How does a nanobody grip a small helical surface where greasy side chains lie among charged ones? Covering leucine and valine releases ordered water, but covering a neighboring glutamate or arginine costs energy unless it finds a polar partner. That is the problem posed by this site on an excisionase-family DNA binding domain from Desulfovibrio.

The target sequence is: MKERLNWREACEVLGCSKSTLYRLVANGQLRAFGVGSRGRWYSRTECERFVLDRCGMAVAPLAKAGASG

The starting nanobody is: QVQLQESGGGLVQPGGSLRLSCAASGSTSGIIAMGWYRQVPGKERELVATIFSVGSTVFADSARGRFTISRGNAKNTVYLQMNNLKPEDTAVYYCWSATNGYTGDSTWGQGTQVTVSS

This is the structural model for those sequences.
Amino acid sequence: MKERLNWREACEVLGCSKSTLYRLVANGQLRAFGVGSRGRWYSRTECERFVLDRCGMAVAPLAKAGASG
Amino acid sequence: QVQLQESGGGLVQPGGSLRLSCAASGSTSGIIAMGWYRQVPGKERELVATIFSVGSTVFADSARGRFTISRGNAKNTVYLQMNNLKPEDTAVYYCWSATNGYTGDSTWGQGTQVTVSS
């Protein structure tokens, strides 16, 4: 699907509420992009990796960068 | 709660194919992702492939191009088609599902053995 998500789409990927999404951004756990409030978007790839890291990772820290998701 | 049942594992020769199935039951309406991880004894569990409820897929580099992941019509079953299997694909494959990315709520199956050996 498209890479740049609005907040509704990001919430669908993450399985969370809007307030939780904004809390994740405020805590630095997820990035928001764009200029100003009207241009704000979220990375689908980053949201998907967030889910995999939180729900799928049982033991290991994140591997080094280099692989595409 | 969600329960996962894997099937389709077994012994296959190098270059062969297997199709894994994972059926979810219970409280399945909240599932946001399903997929597989695999583990070789003594090593860490690693991602193989995931399909998100929004339809996107993620593959480990080792699986990209050889494996495909799909959902059944009812969306409670996920399939992993593994082609051109190699001895290094030998592992226990665990089905996995997620329901909440914030809290990290997820469920793991019991695992199915895949052995690639001549």
């Amino acid at each position: 699907m498209k890479e740049r998500l609005n907040w509704r789409e990001a919430c669908e990927v993450l399985g969370c509420s809007k307030s939780t999404l904004y809390r994740l951004v405020a805590n630095g756990q997820l990035r928001a992009f764009g200029v100003g409030s009207r241009g704000r978007w979220y990375s689908r790839t980053e949201c998907e990796r967030f889910v995999l890291d939180r729900c799928g990772m049982a033991v290991a820290p994140l591997a080094k960068a280099g692989a595409s998701g | 709660q969600v329960q996962l049942q894997e099937s389709g594992g077994g012994l296959v020769q190098p270059g062969g194919s297997l199709r894994l199935s994972c059926a979810a039951s219970g409280s399945t309406s909240g599932i946001i992702a399903m997929g597989w991880y695999r583990q070789v004894p003594g090593k860490e569990r690693e991602l193989v492939a995931t399909i998100f409820s929004v339809g996107s897929t993620v593959f480990a580099d080792s699986a990209r191009g050889r494996f495909t992941i799909s959902r059944g019509n009812a969306k409670n079953t996920v399939y992993l088609q593994m082609n051109n299997l190699k001895p290094e694909d030998t592992a226990v494959y665990y089905c996995w599902s997620a329901t909440n990315g914030y809290t990290g709520d997820s469920t793991w199956g019991q695992g199915t053995q895949v052995t690639v050996s001549s």

All structures and outcomes here are computed, and none has been confirmed by experiment. Residues are numbered sequentially along each chain, not by an antibody scheme. Each candidate edits the nanobody and is compared with the reference, the best design so far.

The first candidate combines Phe52Met and Tyr102Lys. Phe52, in the CDR2 loop, rests against target Val13, Glu48 and Val51, while Tyr102, in CDR3, touches target Thr20 and Leu24 and hydrogen-bonds through its backbone to Arg54. The calculation strongly disfavors the pair. No reliable binding pose emerges, and the loss of either aromatic ring could be responsible.

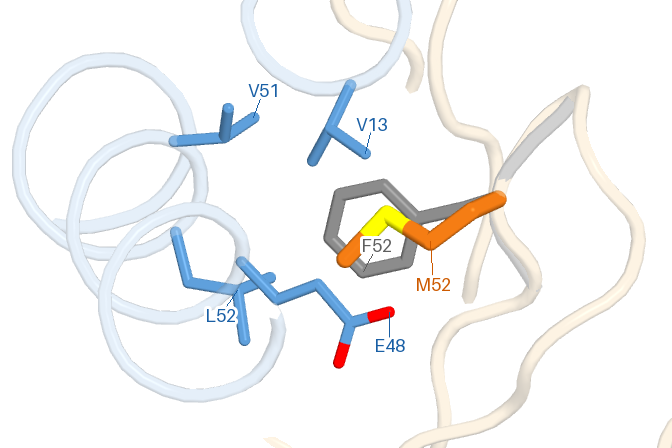
Phe52Met is overlaid on the reference pose by target Val13, Glu48, Val51 and Leu52, with the old side chain gray, the new one orange and target residues blue. The close-ups each come from a single predicted structure, whose polar contacts are dashed; the discussion ignores those that don't recur across predictions.

Thr50Asp changes a CDR2 residue lying against target Leu52. It is expected to reduce affinity sharply. The model cannot place the nanobody with confidence, plausibly because a carboxylate would give up water to face a leucine.

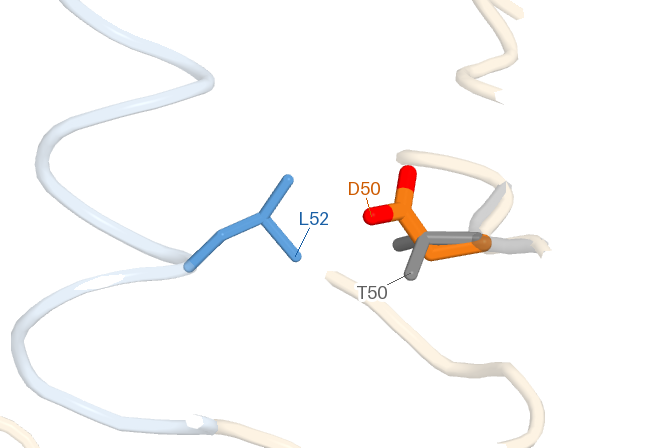
Thr50Asp is overlaid on the reference pose beside target Leu52.

Phe52Ile puts a branched side chain in place of the ring that covers target Val13, Glu48 and Val51. This is strongly disfavored, and the pose is uncertain. Being hydrophobic is apparently not enough here.

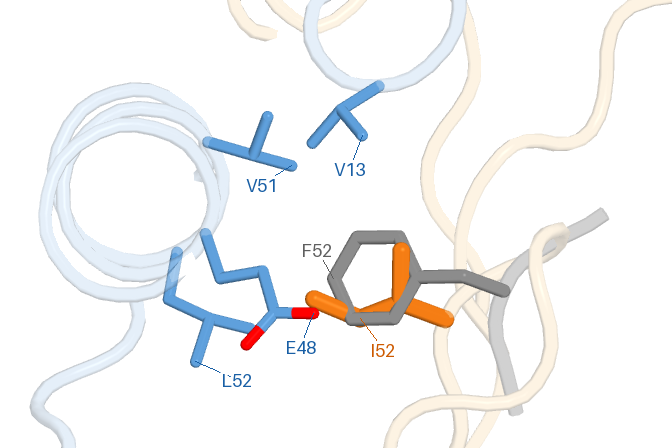
Phe52Ile appears with target Val13, Glu48, Val51 and Leu52.

In CDR1, Ile32Ala shortens a side chain nestled against target Leu14, Gly15 and Val51. Affinity is expected to fall. Alanine only grazes target Glu12, Val13 and Gly15, and binder Trp96 loses its hydrogen bond to the backbone of target Cys55. A methyl group seems too small to fill the space.

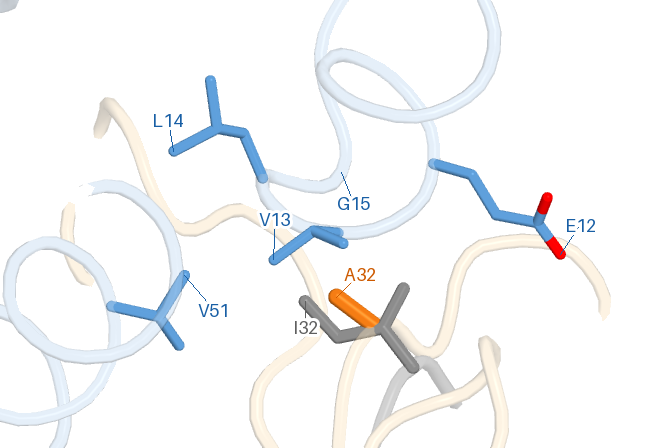
Ile32Ala is shown with target Glu12 through Gly15 and Val51.

Next, Phe52Tyr adds a hydroxyl to the ring facing target Val13, Glu48 and Val51, while Ser106Val removes a CDR3 hydroxyl bonded to the backbone of target Cys55. The calculation disfavors the combination. Tyr52 bonds to the backbone of target Glu48 and Val106 touches Cys55 and Met57, but the pose shifts, and binder Thr50 and Val58 leave target Leu52. The new contacts may not repay those lost.

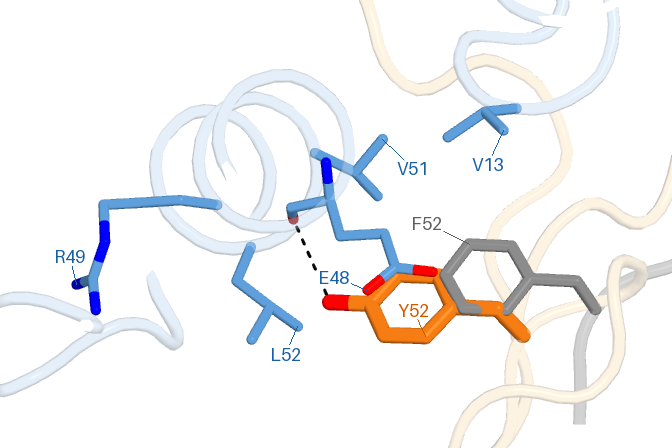
Phe52Tyr is drawn with target Val13, Glu48, Arg49, Val51 and Leu52.

Ile32Tyr enlarges the residue on target Leu14, Gly15 and Val51, and Gly101Asn replaces a CDR3 glycine bonded backbone to backbone with Leu14. Together they are expected to reduce affinity. Tyr32 now bonds to that backbone, while Asn101 merely brushes target Gly15. The nanobody moves and its Tyr102 loses target Leu24 and Arg54, a likely cost that neither edit can be singled out for.

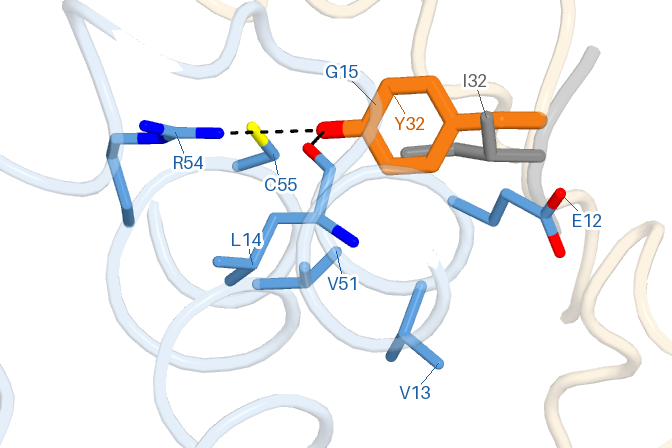
Ile32Tyr sits near target Val13, Leu14, Gly15 and Val51.

Ile32Thr alters the same contact with target Leu14, Gly15 and Val51, alongside Asn100Gly, at a CDR3 position that skims Leu14, Gly15 and Cys55. This candidate is disfavored. Both new residues make only faint contact, and binder Trp96 loses its bond to target Cys55. The resemblance to Ile32Ala suggests too little nonpolar bulk, though the glycine may contribute.

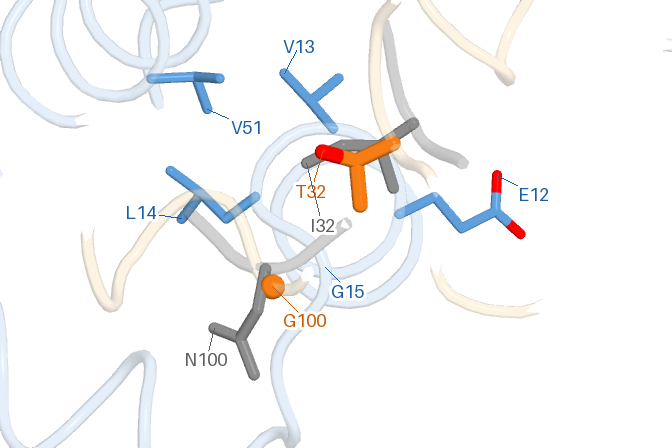
Ile32Thr and Asn100Gly appear with target Glu12 through Gly15 and Val51.

Asn100Ser alone edits that glancing contact with target Leu14, Gly15 and Cys55. Expected affinity is essentially unchanged. Serine touches the same residues just as lightly, so the amide seems dispensable, although binder Phe52 slips off target Val13. The reference keeps asparagine.

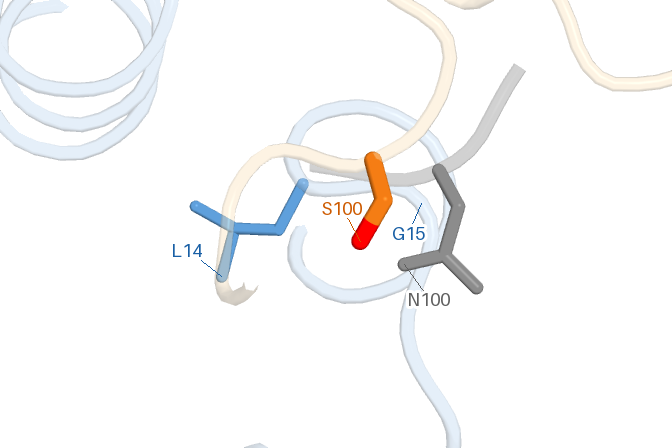
Asn100Ser is shown beside target Leu14 and Gly15.

Ile32Asp brings a charge to where isoleucine meets target Leu14, Gly15 and Val51. The calculation disfavors it heavily and settles on no dependable pose. This nonpolar patch probably offers a carboxylate nothing in exchange for its water.

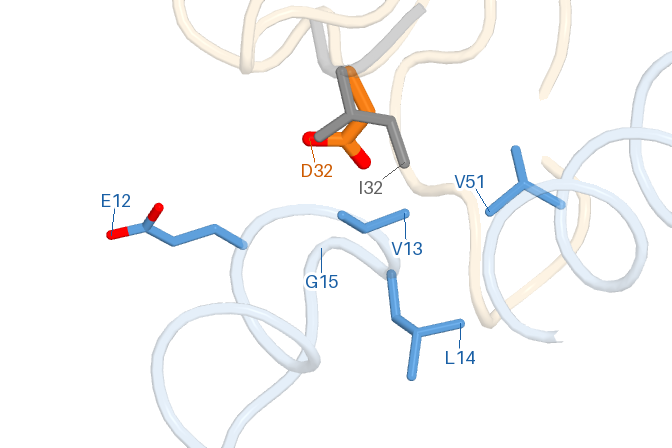
Ile32Asp is drawn with target Glu12 through Gly15 and Val51.

With Phe52Lys, a flexible, charged chain replaces the ring on target Val13, Glu48 and Val51. A large reduction in affinity is expected, and the binding mode is unresolved. Any attraction to Glu48 appears insufficient to replace the ring's packing.

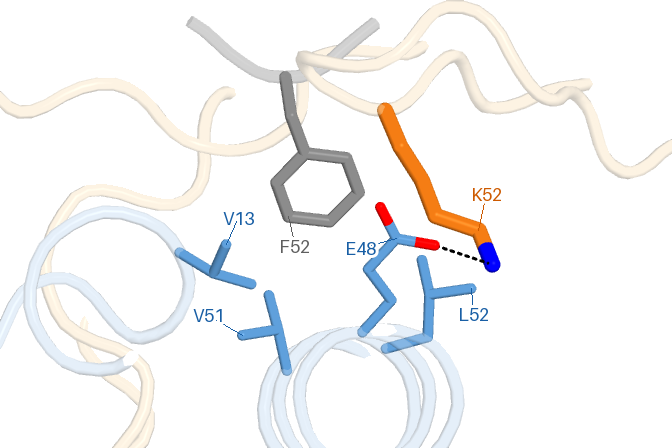
Phe52Lys appears with target Val13, Glu48, Val51 and Leu52.

Val54Thr swaps a methyl for a hydroxyl in CDR2, where valine touches target Glu12 and Val13. The edit is favored by the calculation and enters the reference. Thr54 stays against Glu12, and binder Ser56 gains a hydrogen bond to target Arg44. A polar residue of similar shape may better suit this charged rim.

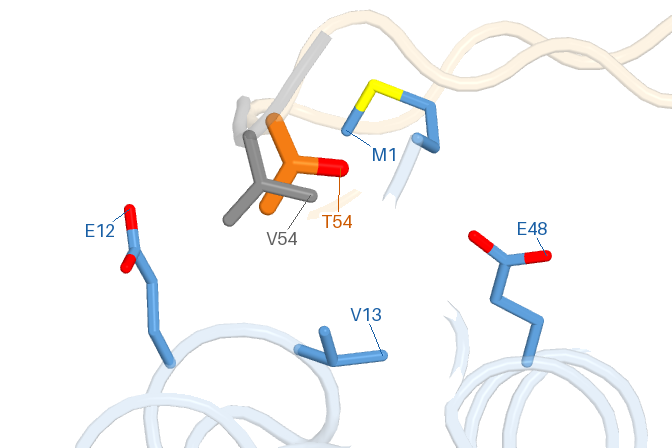
Val54Thr is shown with target Met1, Glu12, Val13 and Glu48.

Next door, Ser53Leu enlarges a residue that scarcely reaches target Glu12. It is expected to reduce affinity. Leucine finds no lasting partner and binder Thr54 loses Glu12, so the added bulk may disturb the loop without burying anything.

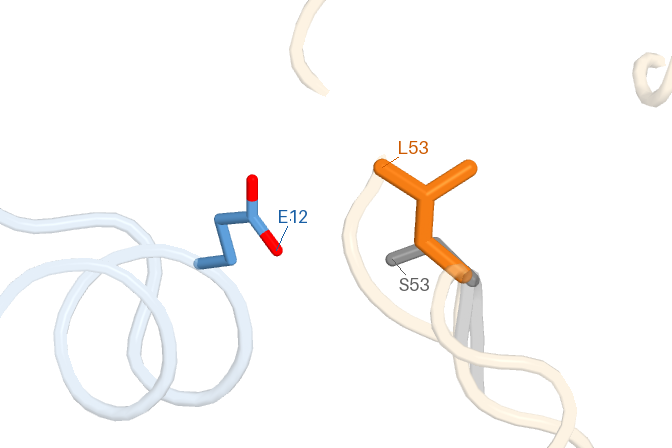
Ser53Leu is drawn near target Glu12.

Another candidate pairs Ser53Leu, at that faint contact with target Glu12, with Phe52Tyr, over Val13, Glu48 and Val51. It is strongly disfavored. Tyr52 again bonds to the Glu48 backbone, but binder Thr54 and Val58 lose target Glu12 and Leu52, respectively. Since Ser53Leu alone costs less, the hydroxyl appears to add a penalty despite its hydrogen bond.

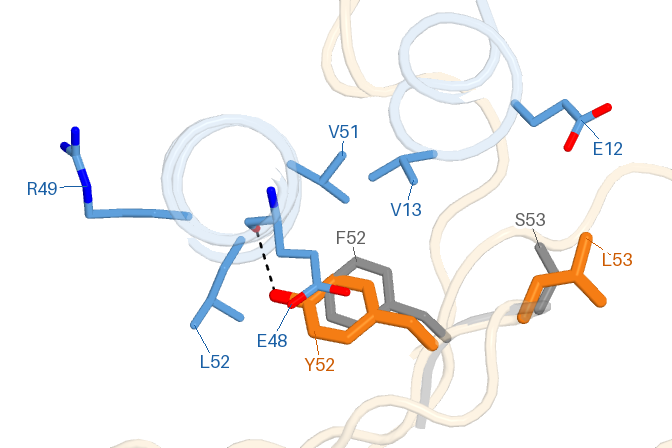
Phe52Tyr and Ser53Leu appear with target Glu12, Val13, Glu48, Val51 and Leu52.

Ser106Lys lengthens the residue that touches target Cys55 and bonds to its backbone. The calculation disfavors it. Lysine keeps both interactions and binder Tyr102 gains target Cys16 and Phe50, but binder Trp96 loses target Leu52 and its Cys55 bond, and binder Thr54 leaves Glu12. The cost probably lies in these indirect losses.

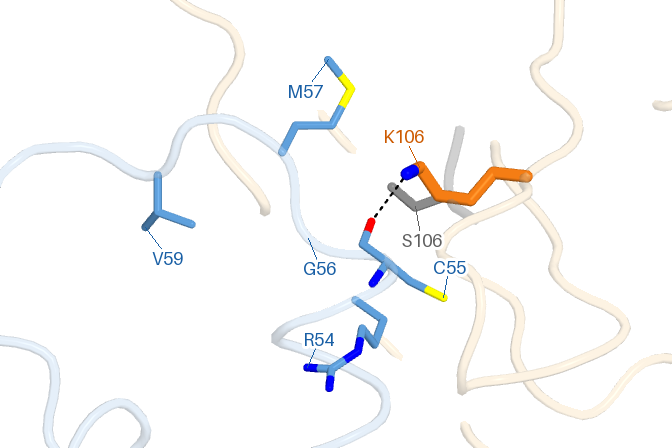
Ser106Lys is shown with target Arg54 through Met57 and Val59.

Phe52Val sets a small branched residue where the ring spans target Val13, Glu48 and Val51. Expected affinity drops steeply, with no trustworthy pose. Like isoleucine, valine presumably lacks the reach and flat face of phenylalanine.

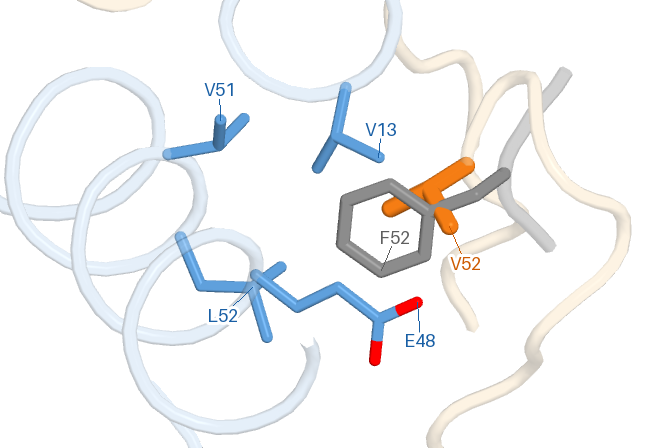
Phe52Val is drawn with target Val13, Glu48, Val51 and Leu52.

Ser56Gly and Gly101Leu come together. Ser56, in CDR2, touches target Met1 and hydrogen-bonds to Arg44 and Glu48, while Gly101 makes its backbone bond with target Leu14. The pair is expected to enhance affinity, and both edits join Thr54 in the reference. Binder Gly56 retains only light contact, but Leu101 settles among target Leu14, Cys16, Phe50, Val51 and Arg54, with its backbone now bonded to Arg54. Filling this largely nonpolar pocket plausibly outweighs the lost hydrogen bonds, though neither edit is tested alone.

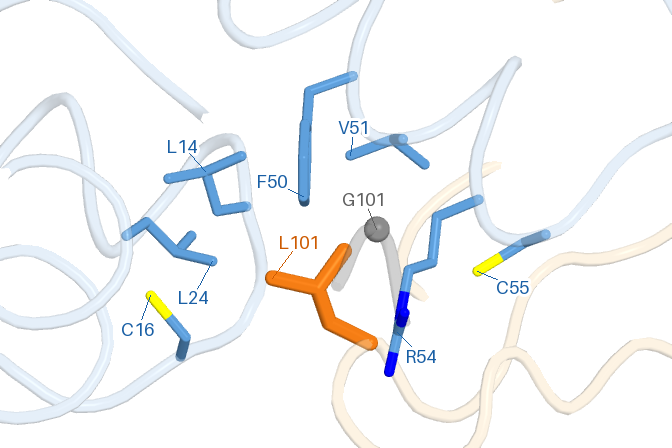
Gly101Leu appears with target Leu14, Cys16, Phe50, Val51 and Arg54.

On this reference, Asn100Gly removes a side chain that only grazes target Cys55. The edit is disfavored. Glycine itself makes little contact, while binder Leu101 and Tyr102 both lose their backbone bonds to target Arg54. Since serine was tolerated earlier, glycine's flexibility may be what unsettles the loop.

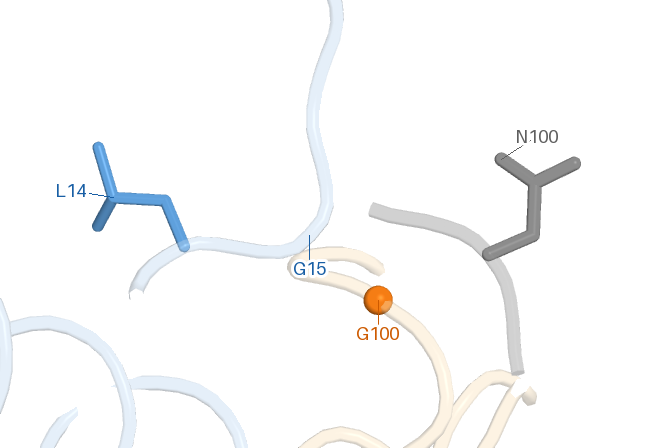
Asn100Gly is shown beside target Leu14 and Gly15.

Thr54Asn replaces the threonine now lying on target Glu12 and Val13, and Gly56Ser restores serine where glycine skims Met1, Arg44 and Glu48. The combination is expected to reduce affinity. Ser56 recovers its bonds to target Arg44 and Glu48, while Asn54 trades its partners for Met1. Leaving Glu12 and Val13 may be the cost, but the two effects cannot be separated.

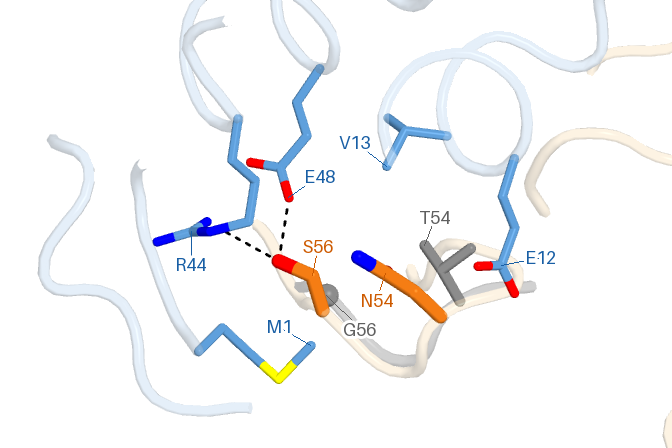
Thr54Asn and Gly56Ser are drawn with target Met1, Glu12, Val13, Arg44 and Glu48.

Gly56Tyr installs a ring where the binder lightly meets target Met1, Arg44 and Glu48. The calculation strongly disfavors it and yields no convincing pose. Crowding is a reasonable guess at a position that accommodates glycine and serine, but there are no contacts to confirm it.

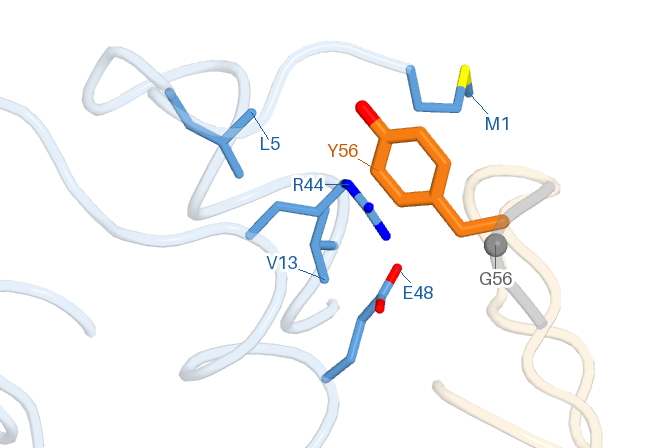
Gly56Tyr appears with target Met1, Leu5, Val13, Arg44 and Glu48.

The best design overall carries Val54Thr, Ser56Gly and Gly101Leu, and the calculation favors it greatly over the start.

Its sequence is: QVQLQESGGGLVQPGGSLRLSCAASGSTSGIIAMGWYRQVPGKERELVATIFSTGGTVFADSARGRFTISRGNAKNTVYLQMNNLKPEDTAVYYCWSATNLYTGDSTWGQGTQVTVSS

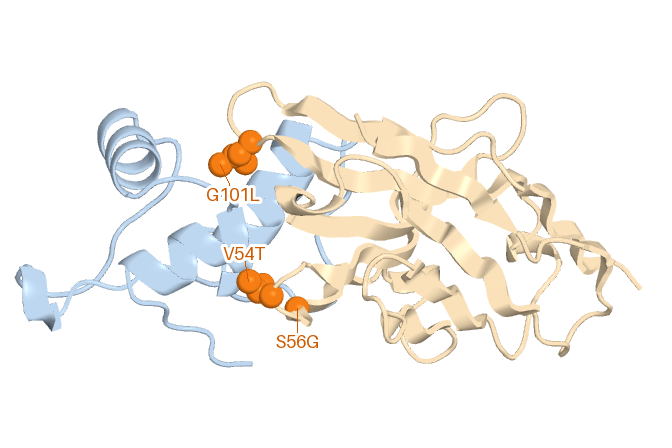
The final complex shows the target in pale blue and the nanobody in pale orange, with side chains that differ from the start as orange spheres.

Against this target, the predictions favor a closely fitted nonpolar center. Binder Ile32 covers target Leu14, Gly15 and Val51, binder Phe52 lies on Glu48 and Val51, and binder Leu101, introduced together with Gly56, reaches the pocket by Cys16 and Phe50. The binder's Thr50, Val58 and Trp96 surround target Leu52. Hydrogen bonds involving backbone atoms complete the fit, from binder Trp96 and Ser106 to target Cys55, and from binder Leu101 and Tyr102 to target Arg54.

Around that center, the predictions prefer compact binder residues: serine at 53 and 106, threonine at 54, glycine or perhaps serine at 56, and asparagine or serine at 100. They argue against charge at 32, 50 or 52, shrinking Ile32, bulk at 53, 56 or 106, and glycine at 100. At 52, they favor phenylalanine's plain aromatic ring over every replacement tried.